Substitutions in a minibinder against cold shock-like protein CspA

The target was the bacterial cold shock-like protein CspA.

Target sequence: MAQGTVKWFNDAKGFGFIEPEGGGDDVFAHFSAVQMEGFRTLKQGGRVSYELVQGPKGSLAQNIRPVGDGSGAETAAAESTTAAG

Starting binder sequence: SNIENMSKEELLELLVDMFVAFVDAIGKTTSPKEKREFEEKKYDVFGLLMEIVQSENPNLRRARRMVKRTHREVLRIARKHLKYFKDYLPALQ

The predicted pose of the binder on its target:
């Protein structure tokens, strides 16, 4: 398992890149690799854990999960209306 | 589908569209043979995508040629397996 920070993610096309915590080349992330309920997307600057799949042409992230939800601001904003109901 | 005039970003978007189509097809088929065929092409598409992304100033003429070749193979597979790719063909052509 590796950790990194979402460098950017295109919500419309469902792909982006993760900057590995220890440095190195950016790691490709596709929404189908994201392990979270509901809307499968990644937030720029969000911290994630993932399985690194290295190949001769680049690295792919699998089983991507948010780590610690940051300060919870991302989840709190998205979920607050549902919890209030 | 005028690949010969595509920018770097347009090439990447097409490659991602092809990648998504194969990810979806892999999730739908129950045939181990089809899964291996689709995974091999998915990784061919991915390899090209990463090669283009990793170059700060890619040679667009070379990139367009490589994408055009990969795109032709993707369309051949998609047409052979229409039950998995029918909904993706408009975006890929």
């Amino acid at each position: 398992m590796a950790q990194g920070t979402v460098k950017w993610f295109n919500d419309a096309k469902g792909f982006g890149f993760i900057e590995p915590e220890g440095g190195g080349d950016d790691v490709f992330a596709h929404f189908s690799a994201v392990q979270m309920e509901g809307f499968r997307t990644l937030k720029q600057g969000g911290r994630v854990s993932y399985e690194l799949v290295q190949g001769p042409k680049g690295s792919l992230a699998q089983n991507i999960r948010p780590v610690g939800d940051g300060s919870g601001a991302e989840t709190a904003a998205a979920e607050s209306t549902t919890a209030a109901g | 589908s005028n690949i010969e005039n595509m920018s770097k970003e347009e090439l990447l978007e097409l490659l991602v569209d092809m990648f998504v189509a194969f990810v979806d097809a892999i999730g739908k088929t129950t045939s181990p043979k089809e899964k291996r065929e689709f995974e091999e092409k998915k990784y061919d598409v991915f390899g090209l995508l990463m090669e283009i992304v990793q170059s700060e100033n890619p040679n667009l003429r070379r990139a367009r040629r490589m994408v055009k070749r990969t795109h032709r193979e993707v369309l051949r597979i998609a047409r052979k397996h229409l039950k998995y790719f029918k909904d993706y063909l408009p975006a890929l052509q």

All structures and binding outcomes described here were computed rather than measured.

The first step put tyrosine in place of the binder's Glu13, glycine in place of Asp17 and tyrosine in place of Leu49. This variant was predicted to bind worse than the starting design. In helix 1, Glu13 had rested against the target's Lys13 and Asp17 had no steady partner, while Leu49 in helix 2 had touched the target's Phe28. The variant could not be placed reliably on CspA. Removing acidic groups near a lysine or enlarging residue 49 might have hurt, but the effects could not be separated.

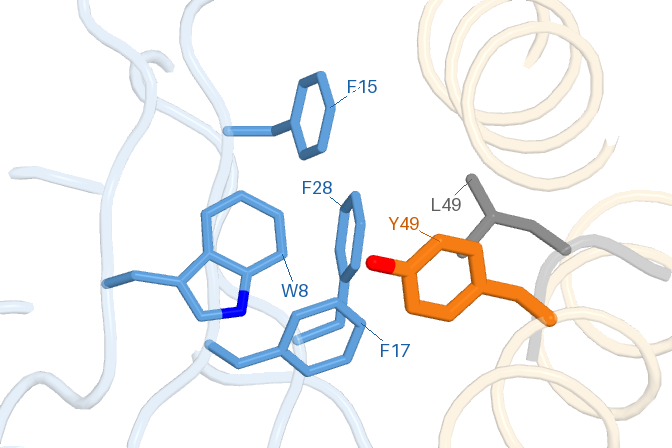
Tyrosine (orange) in place of Leu49 (gray), with target residues Trp8, Phe15, Phe17 and Phe28 in blue. Dashes in these pictures mark polar contacts in a single prediction; the discussion ignores those that don't recur across predictions.

The next step, again from the starting design, placed tyrosine in place of Gly47, glutamate in place of Met50 and leucine in place of Val53. Predicted affinity decreased. Along helix 2, Gly47 had grazed the target's Lys57, Met50 had covered its Phe17 and Phe28, and Val53 had also met Phe17. A carboxylate is a poor partner for aromatic faces, which made Glu50 a plausible cause, though the variant's binding geometry was uncertain and no substitution was isolated.

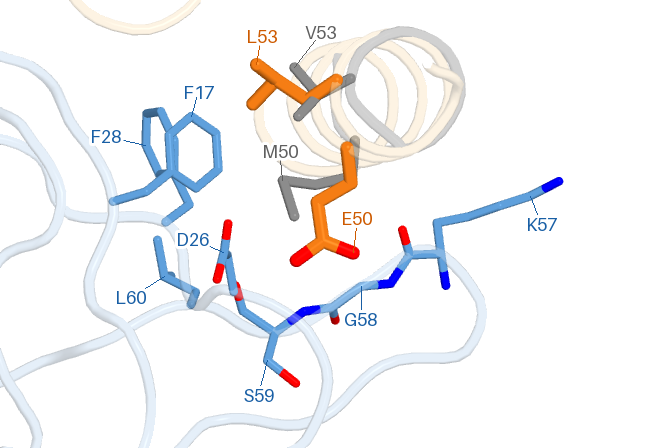
Glutamate in place of Met50 and leucine in place of Val53, overlaid on the earlier pose near target Phe17, Asp26 and Phe28.

Isoleucine in place of Thr70 left predicted affinity about the same. This helix 3 residue had made no consistent contact with CspA, so there was presumably little to lose. The variant yielded no dependable model of the complex, and the starting design remained the best design so far.

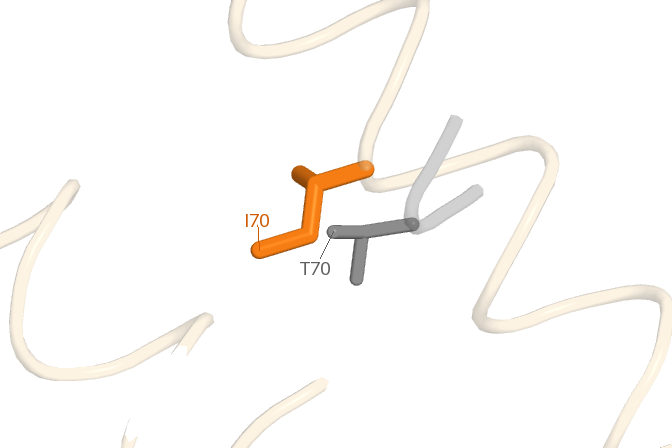
Isoleucine in place of Thr70, with no target residue near enough to show.

Combining phenylalanine in place of Glu13, asparagine in place of Leu49 and arginine in place of Glu51 was computed to be unfavorable. Glu51, in helix 2, had no regular contact, but the other two had met the target's Lys13 and Phe28, respectively. Where the new side chains would sit was unclear. Losing a negative charge beside the lysine, or presenting an amide to the aromatic ring, could each have contributed.

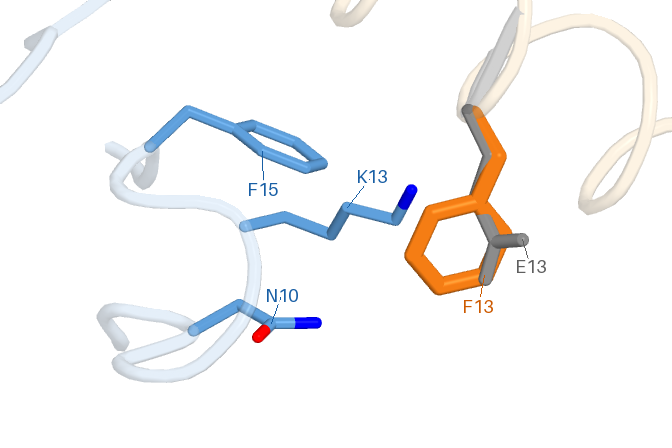
Phenylalanine in place of Glu13, superimposed on the earlier pose beside target Asn10, Lys13 and Phe15.

With glutamine in place of Phe19, the binder was predicted to bind worse. This helix 1 phenylalanine had packed against the target's Phe28. Although no trustworthy pose emerged for the variant, a flexible polar side chain would likely be a poor replacement for a flat hydrophobic ring at that spot.

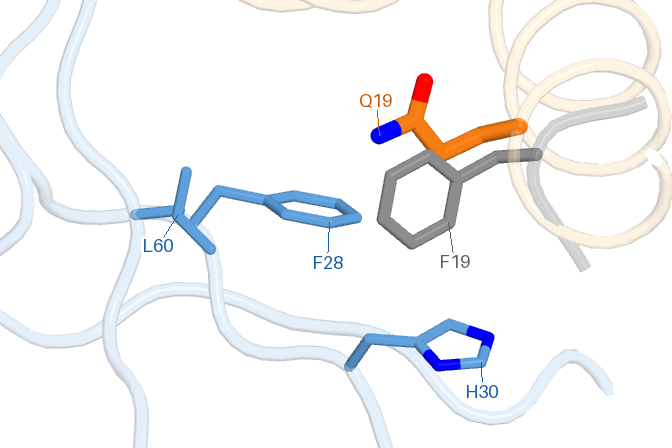
Glutamine in place of Phe19, with target Phe28, His30 and Leu60.

Isoleucine in place of Phe19 came next, together with glutamine in place of Val23 and tryptophan in place of Gly47. The set was computed to be unfavorable. Val23 and Gly47 had only brushed the target's Ser32 and Lys57, and the new contacts could not be assigned. Isoleucine kept position 19 hydrophobic but removed the ring that had met the target's Phe28, while tryptophan added considerable bulk. Either might have mattered.

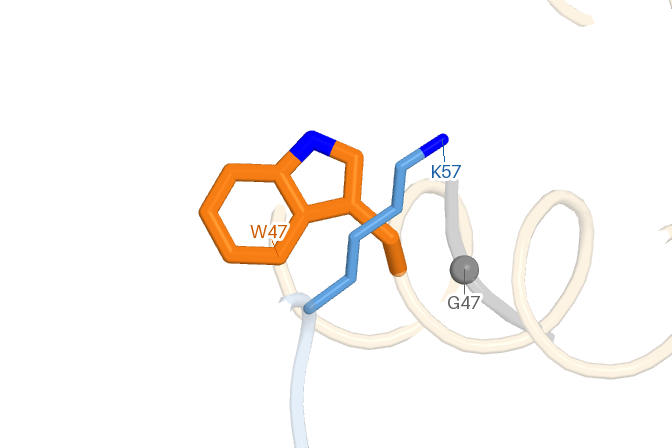
Tryptophan in place of Gly47, beside target Lys57.

Predicted affinity also decreased with asparagine in place of Phe19. The bound arrangement was again unresolved, but the result echoed that of glutamine. Both amides fared worse than the original ring, suggesting that this position needed a sizable nonpolar surface to offer the target's Phe28.

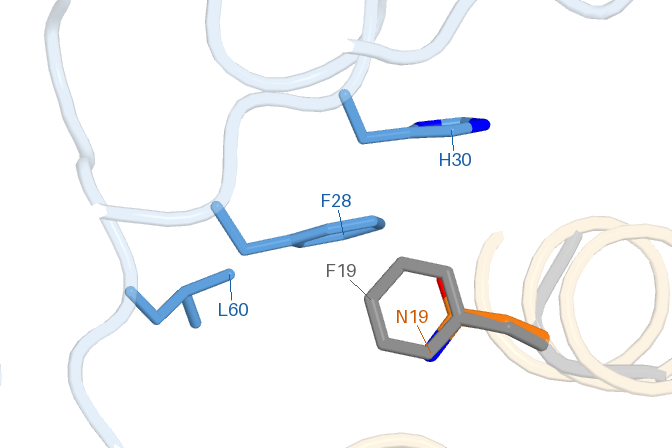
Asparagine in place of Phe19, laid over the earlier pose with target Phe28, His30 and Leu60.

The following step put glycine in place of Val53, and the variant was predicted to bind far better than the starting design. Valine had packed against the target's Phe17, whereas glycine only skimmed that ring and the target's Trp8. The gains appeared in helix 1, where Glu9 and Glu13 formed hydrogen bonds to the target's Asn10 and Leu12 settled against its Phe15. Glycine usually costs helix stability, but here removing a branched side chain may have let the binder seat more closely on the aromatic surface. This became the best design so far, and Gly53 was carried forward.

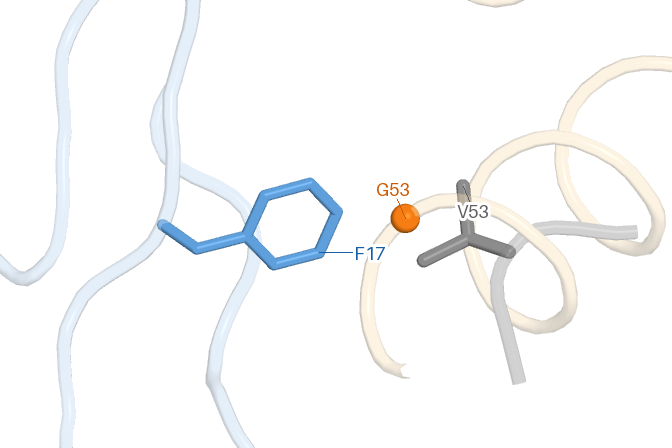
Glycine in place of Val53, next to target Phe17.

That design then received arginine in place of Leu12, phenylalanine in place of Val16 and glycine in place of Phe46. Predicted affinity decreased sharply. Leu12 had contacted the target's Trp8 and Phe15, Val16 its Phe15 and Phe28, and Phe46, from helix 2, its Phe28 and the stretch from Lys57 to Ser59. No convincing complex was obtained. Adding charge, adding bulk and deleting a ring probably disrupted the hydrophobic center of the interface, in unknown proportions.

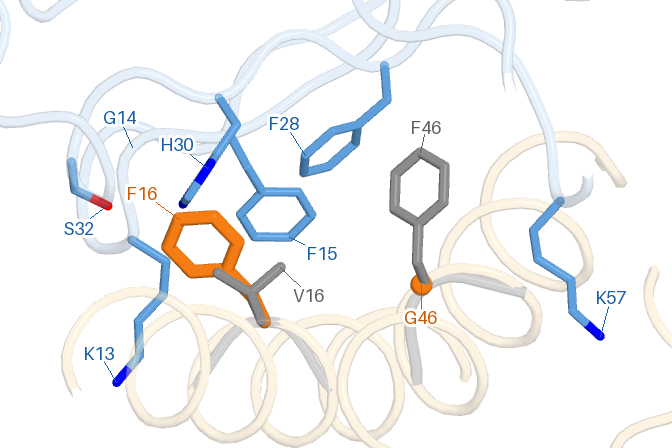
Phenylalanine in place of Val16 and glycine in place of Phe46, overlaid on the earlier pose near target Phe15, Phe28, His30 and Lys57.

Tyrosine in place of Val23 was computed to be unfavorable. In the best design so far, this helix 1 valine had no stable contact. Tyrosine reached Thr81 and Thr82 near the target's C terminus and hydrogen-bonded to the Thr81 backbone. These additions did not explain the decline, although holding a probably flexible tail in position can cost more than it returns.

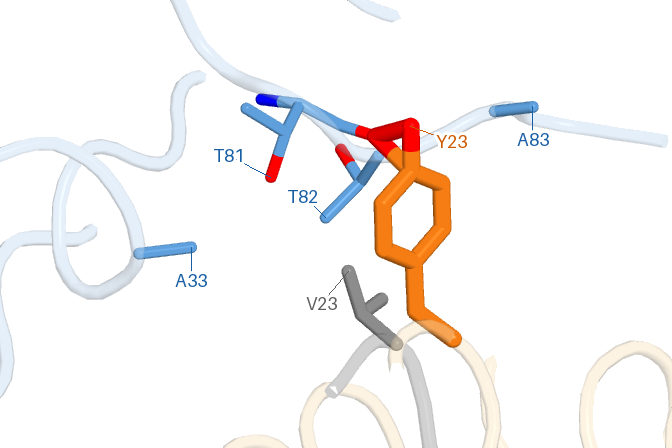
Tyrosine in place of Val23, with target Ala33, Thr81, Thr82 and Ala83.

A variant carrying phenylalanine in place of Leu49 was predicted to bind far worse. Leucine had lain against the target's Phe28, and its replacement left the docking uncertain. Since phenylalanine is also hydrophobic, size or shape was the likelier problem: a rigid ring may not have fitted the space that leucine filled.

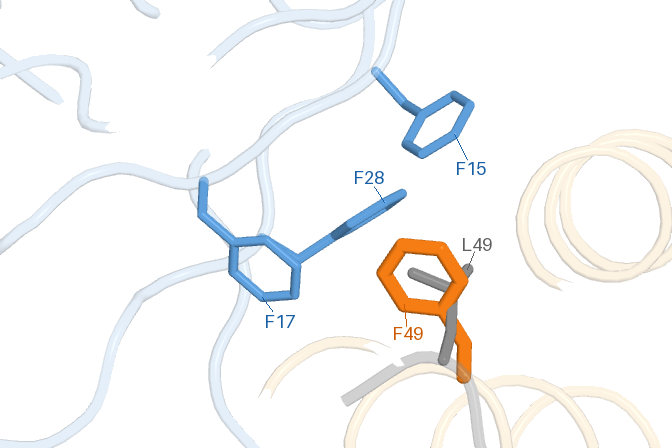
Phenylalanine in place of Leu49, with target Phe15, Phe17 and Phe28.

Glutamine in place of Met50 brought a large decrease in predicted affinity. Methionine had packed against the target's Phe17 and Gly58, and glutamine traded those contacts for a hydrogen bond to the backbone of its Ser59. The side chains are similar in length, but an amide pays a penalty for leaving water. The new bond apparently did not compensate for that and the lost packing.

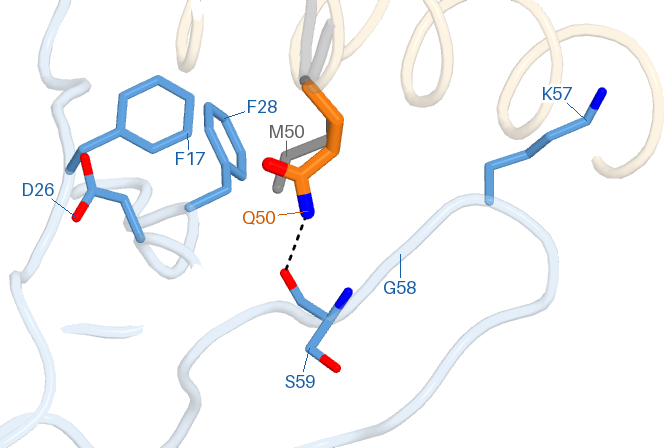
Glutamine in place of Met50, with target Phe17, Phe28, Gly58 and Ser59.

Another step introduced lysine in place of Glu9, aspartate in place of Glu34 and aspartate in place of Asn59. Predicted affinity increased. Position 9 gave up its hydrogen bond to the target's Asn10 and instead touched its Ala84. Positions 34, in helix 2, and 59, in a loop, had no lasting contact before or after. The contacts offered no clear explanation, and no single substitution could take the credit. All three joined Gly53 in the best design so far.

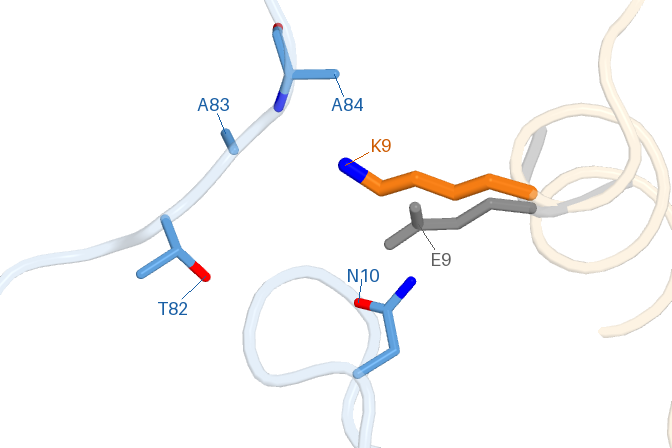
Lysine in place of Glu9, with target Asn10, Thr82, Ala83 and Ala84.

On this background, threonine in place of Phe46 was computed to be strongly unfavorable. The ring had spanned the target's Phe28, Lys57, Gly58 and Leu60, of which threonine kept only Phe28 and Leu60. Elsewhere, the binder's Phe19 picked up the target's His30, but Val16 lost the target's Phe28 and Gln54 lost its Phe17. The large side chain thus seemed to help position both helices.

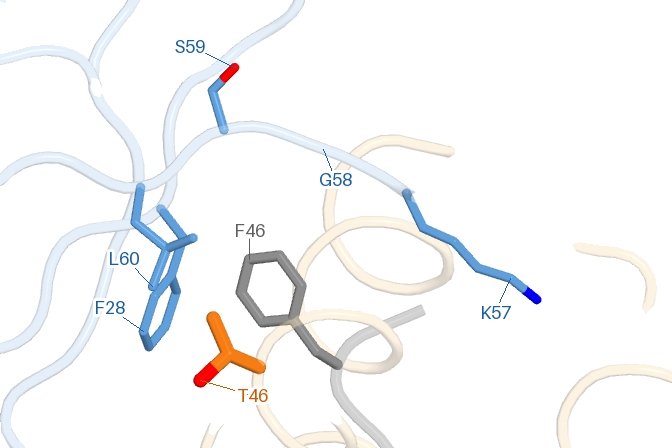
Threonine in place of Phe46, with target Phe28 and Lys57 through Leu60.

With histidine in place of Glu13, glutamine in place of Phe46 and tyrosine in place of Leu49, the design was predicted to bind much worse. Glu13 had engaged the target's Asn10, Lys13 and Phe15, while Phe46 and Leu49 had shared its Phe28. The new interface could not be modelled with confidence. The outcome agreed with the sensitivity of positions 46 and 49 to single substitutions, without showing which change mattered most here.

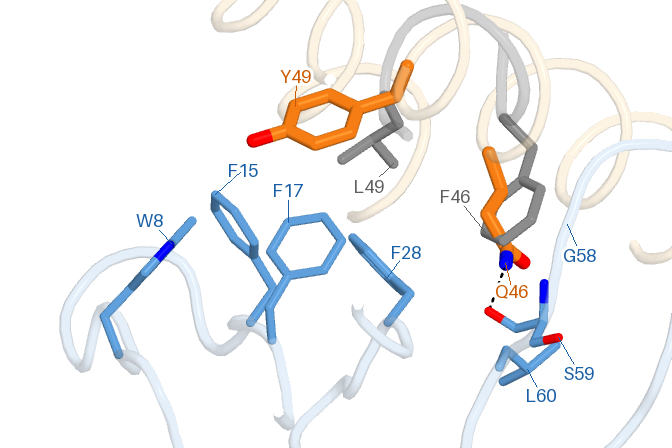
Glutamine in place of Phe46 and tyrosine in place of Leu49, with target Trp8, Phe15, Phe17, Phe28 and Leu60.

Histidine in place of Glu13 was then tried alone, and predicted affinity decreased greatly. Like glutamate, histidine hydrogen-bonded to the target's Asn10 and lay against its Lys13 and Phe15, so the contacts did not account for the difference. Charge was one possibility, since a mostly neutral histidine would lack glutamate's attraction to that lysine.

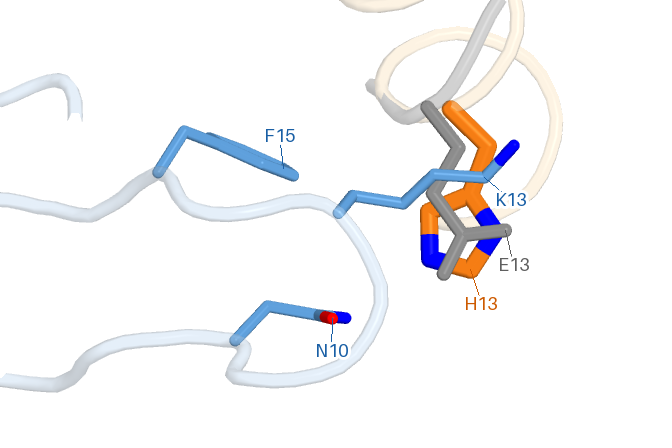
Histidine in place of Glu13, with target Asn10, Lys13 and Phe15.

Tryptophan in place of Phe19 was computed to be favorable. In the best design so far, phenylalanine had made only glancing contact with the target's Phe28. The larger indole packed against that ring and reached the target's His30 and Leu60, while the binder's Phe46 gave up its own contact with Leu60. Together with the earlier results for glutamine and asparagine, this suggested a site suited to a broad aromatic side chain. Trp19 was kept.

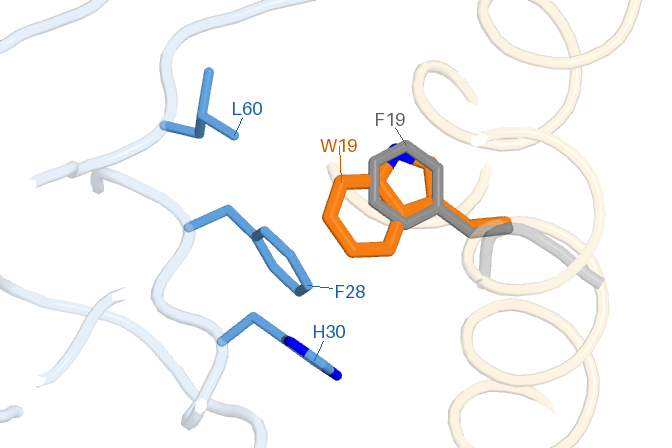
Tryptophan in place of Phe19, with target Phe28, His30 and Leu60.

The best design overall therefore carried Lys9, Trp19, Asp34, Gly53 and Asp59. It was predicted to bind far better than the starting design, and its interface was modelled with confidence.

Final binder sequence: SNIENMSKKELLELLVDMWVAFVDAIGKTTSPKDKREFEEKKYDVFGLLMEIGQSENPDLRRARRMVKRTHREVLRIARKHLKYFKDYLPALQ

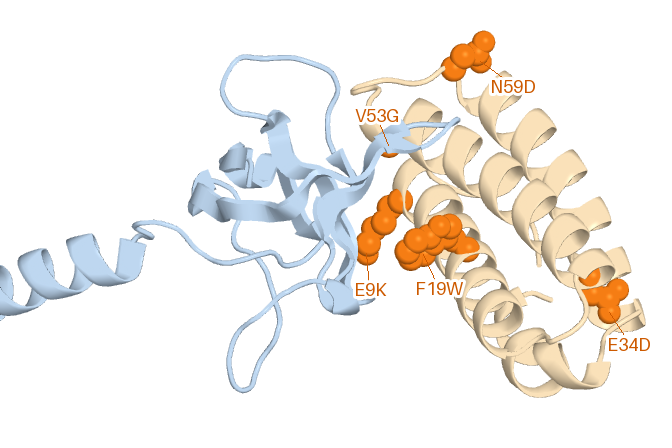
The final complex, with CspA in pale blue, the binder in pale orange and side chains that differ from the start as orange spheres.

The predictions favored a closely fitted hydrophobic face over the target's aromatic strand residues Trp8, Phe15, Phe17 and Phe28. On the binder, this meant aliphatic side chains at 12, 16 and 49, large aromatics at 19 and 46, methionine at 50, and glycine at 53, where it probably left room for the rest to seat. Around that core, Glu13 hydrogen-bonded to the target's Asn10, Asp17 formed a salt bridge with its Lys13, Gln54 bonded to the backbone of its Asp26, and Tyr43 rested on its Pro56 and Lys57.

The predictions argued against polar side chains at binder positions 19, 46 and 50, an aromatic ring at 49, tyrosine at 23 and histidine at 13. A new hydrogen bond was not enough to raise predicted affinity, whereas matching side-chain size to the target's aromatic surface appeared to do so.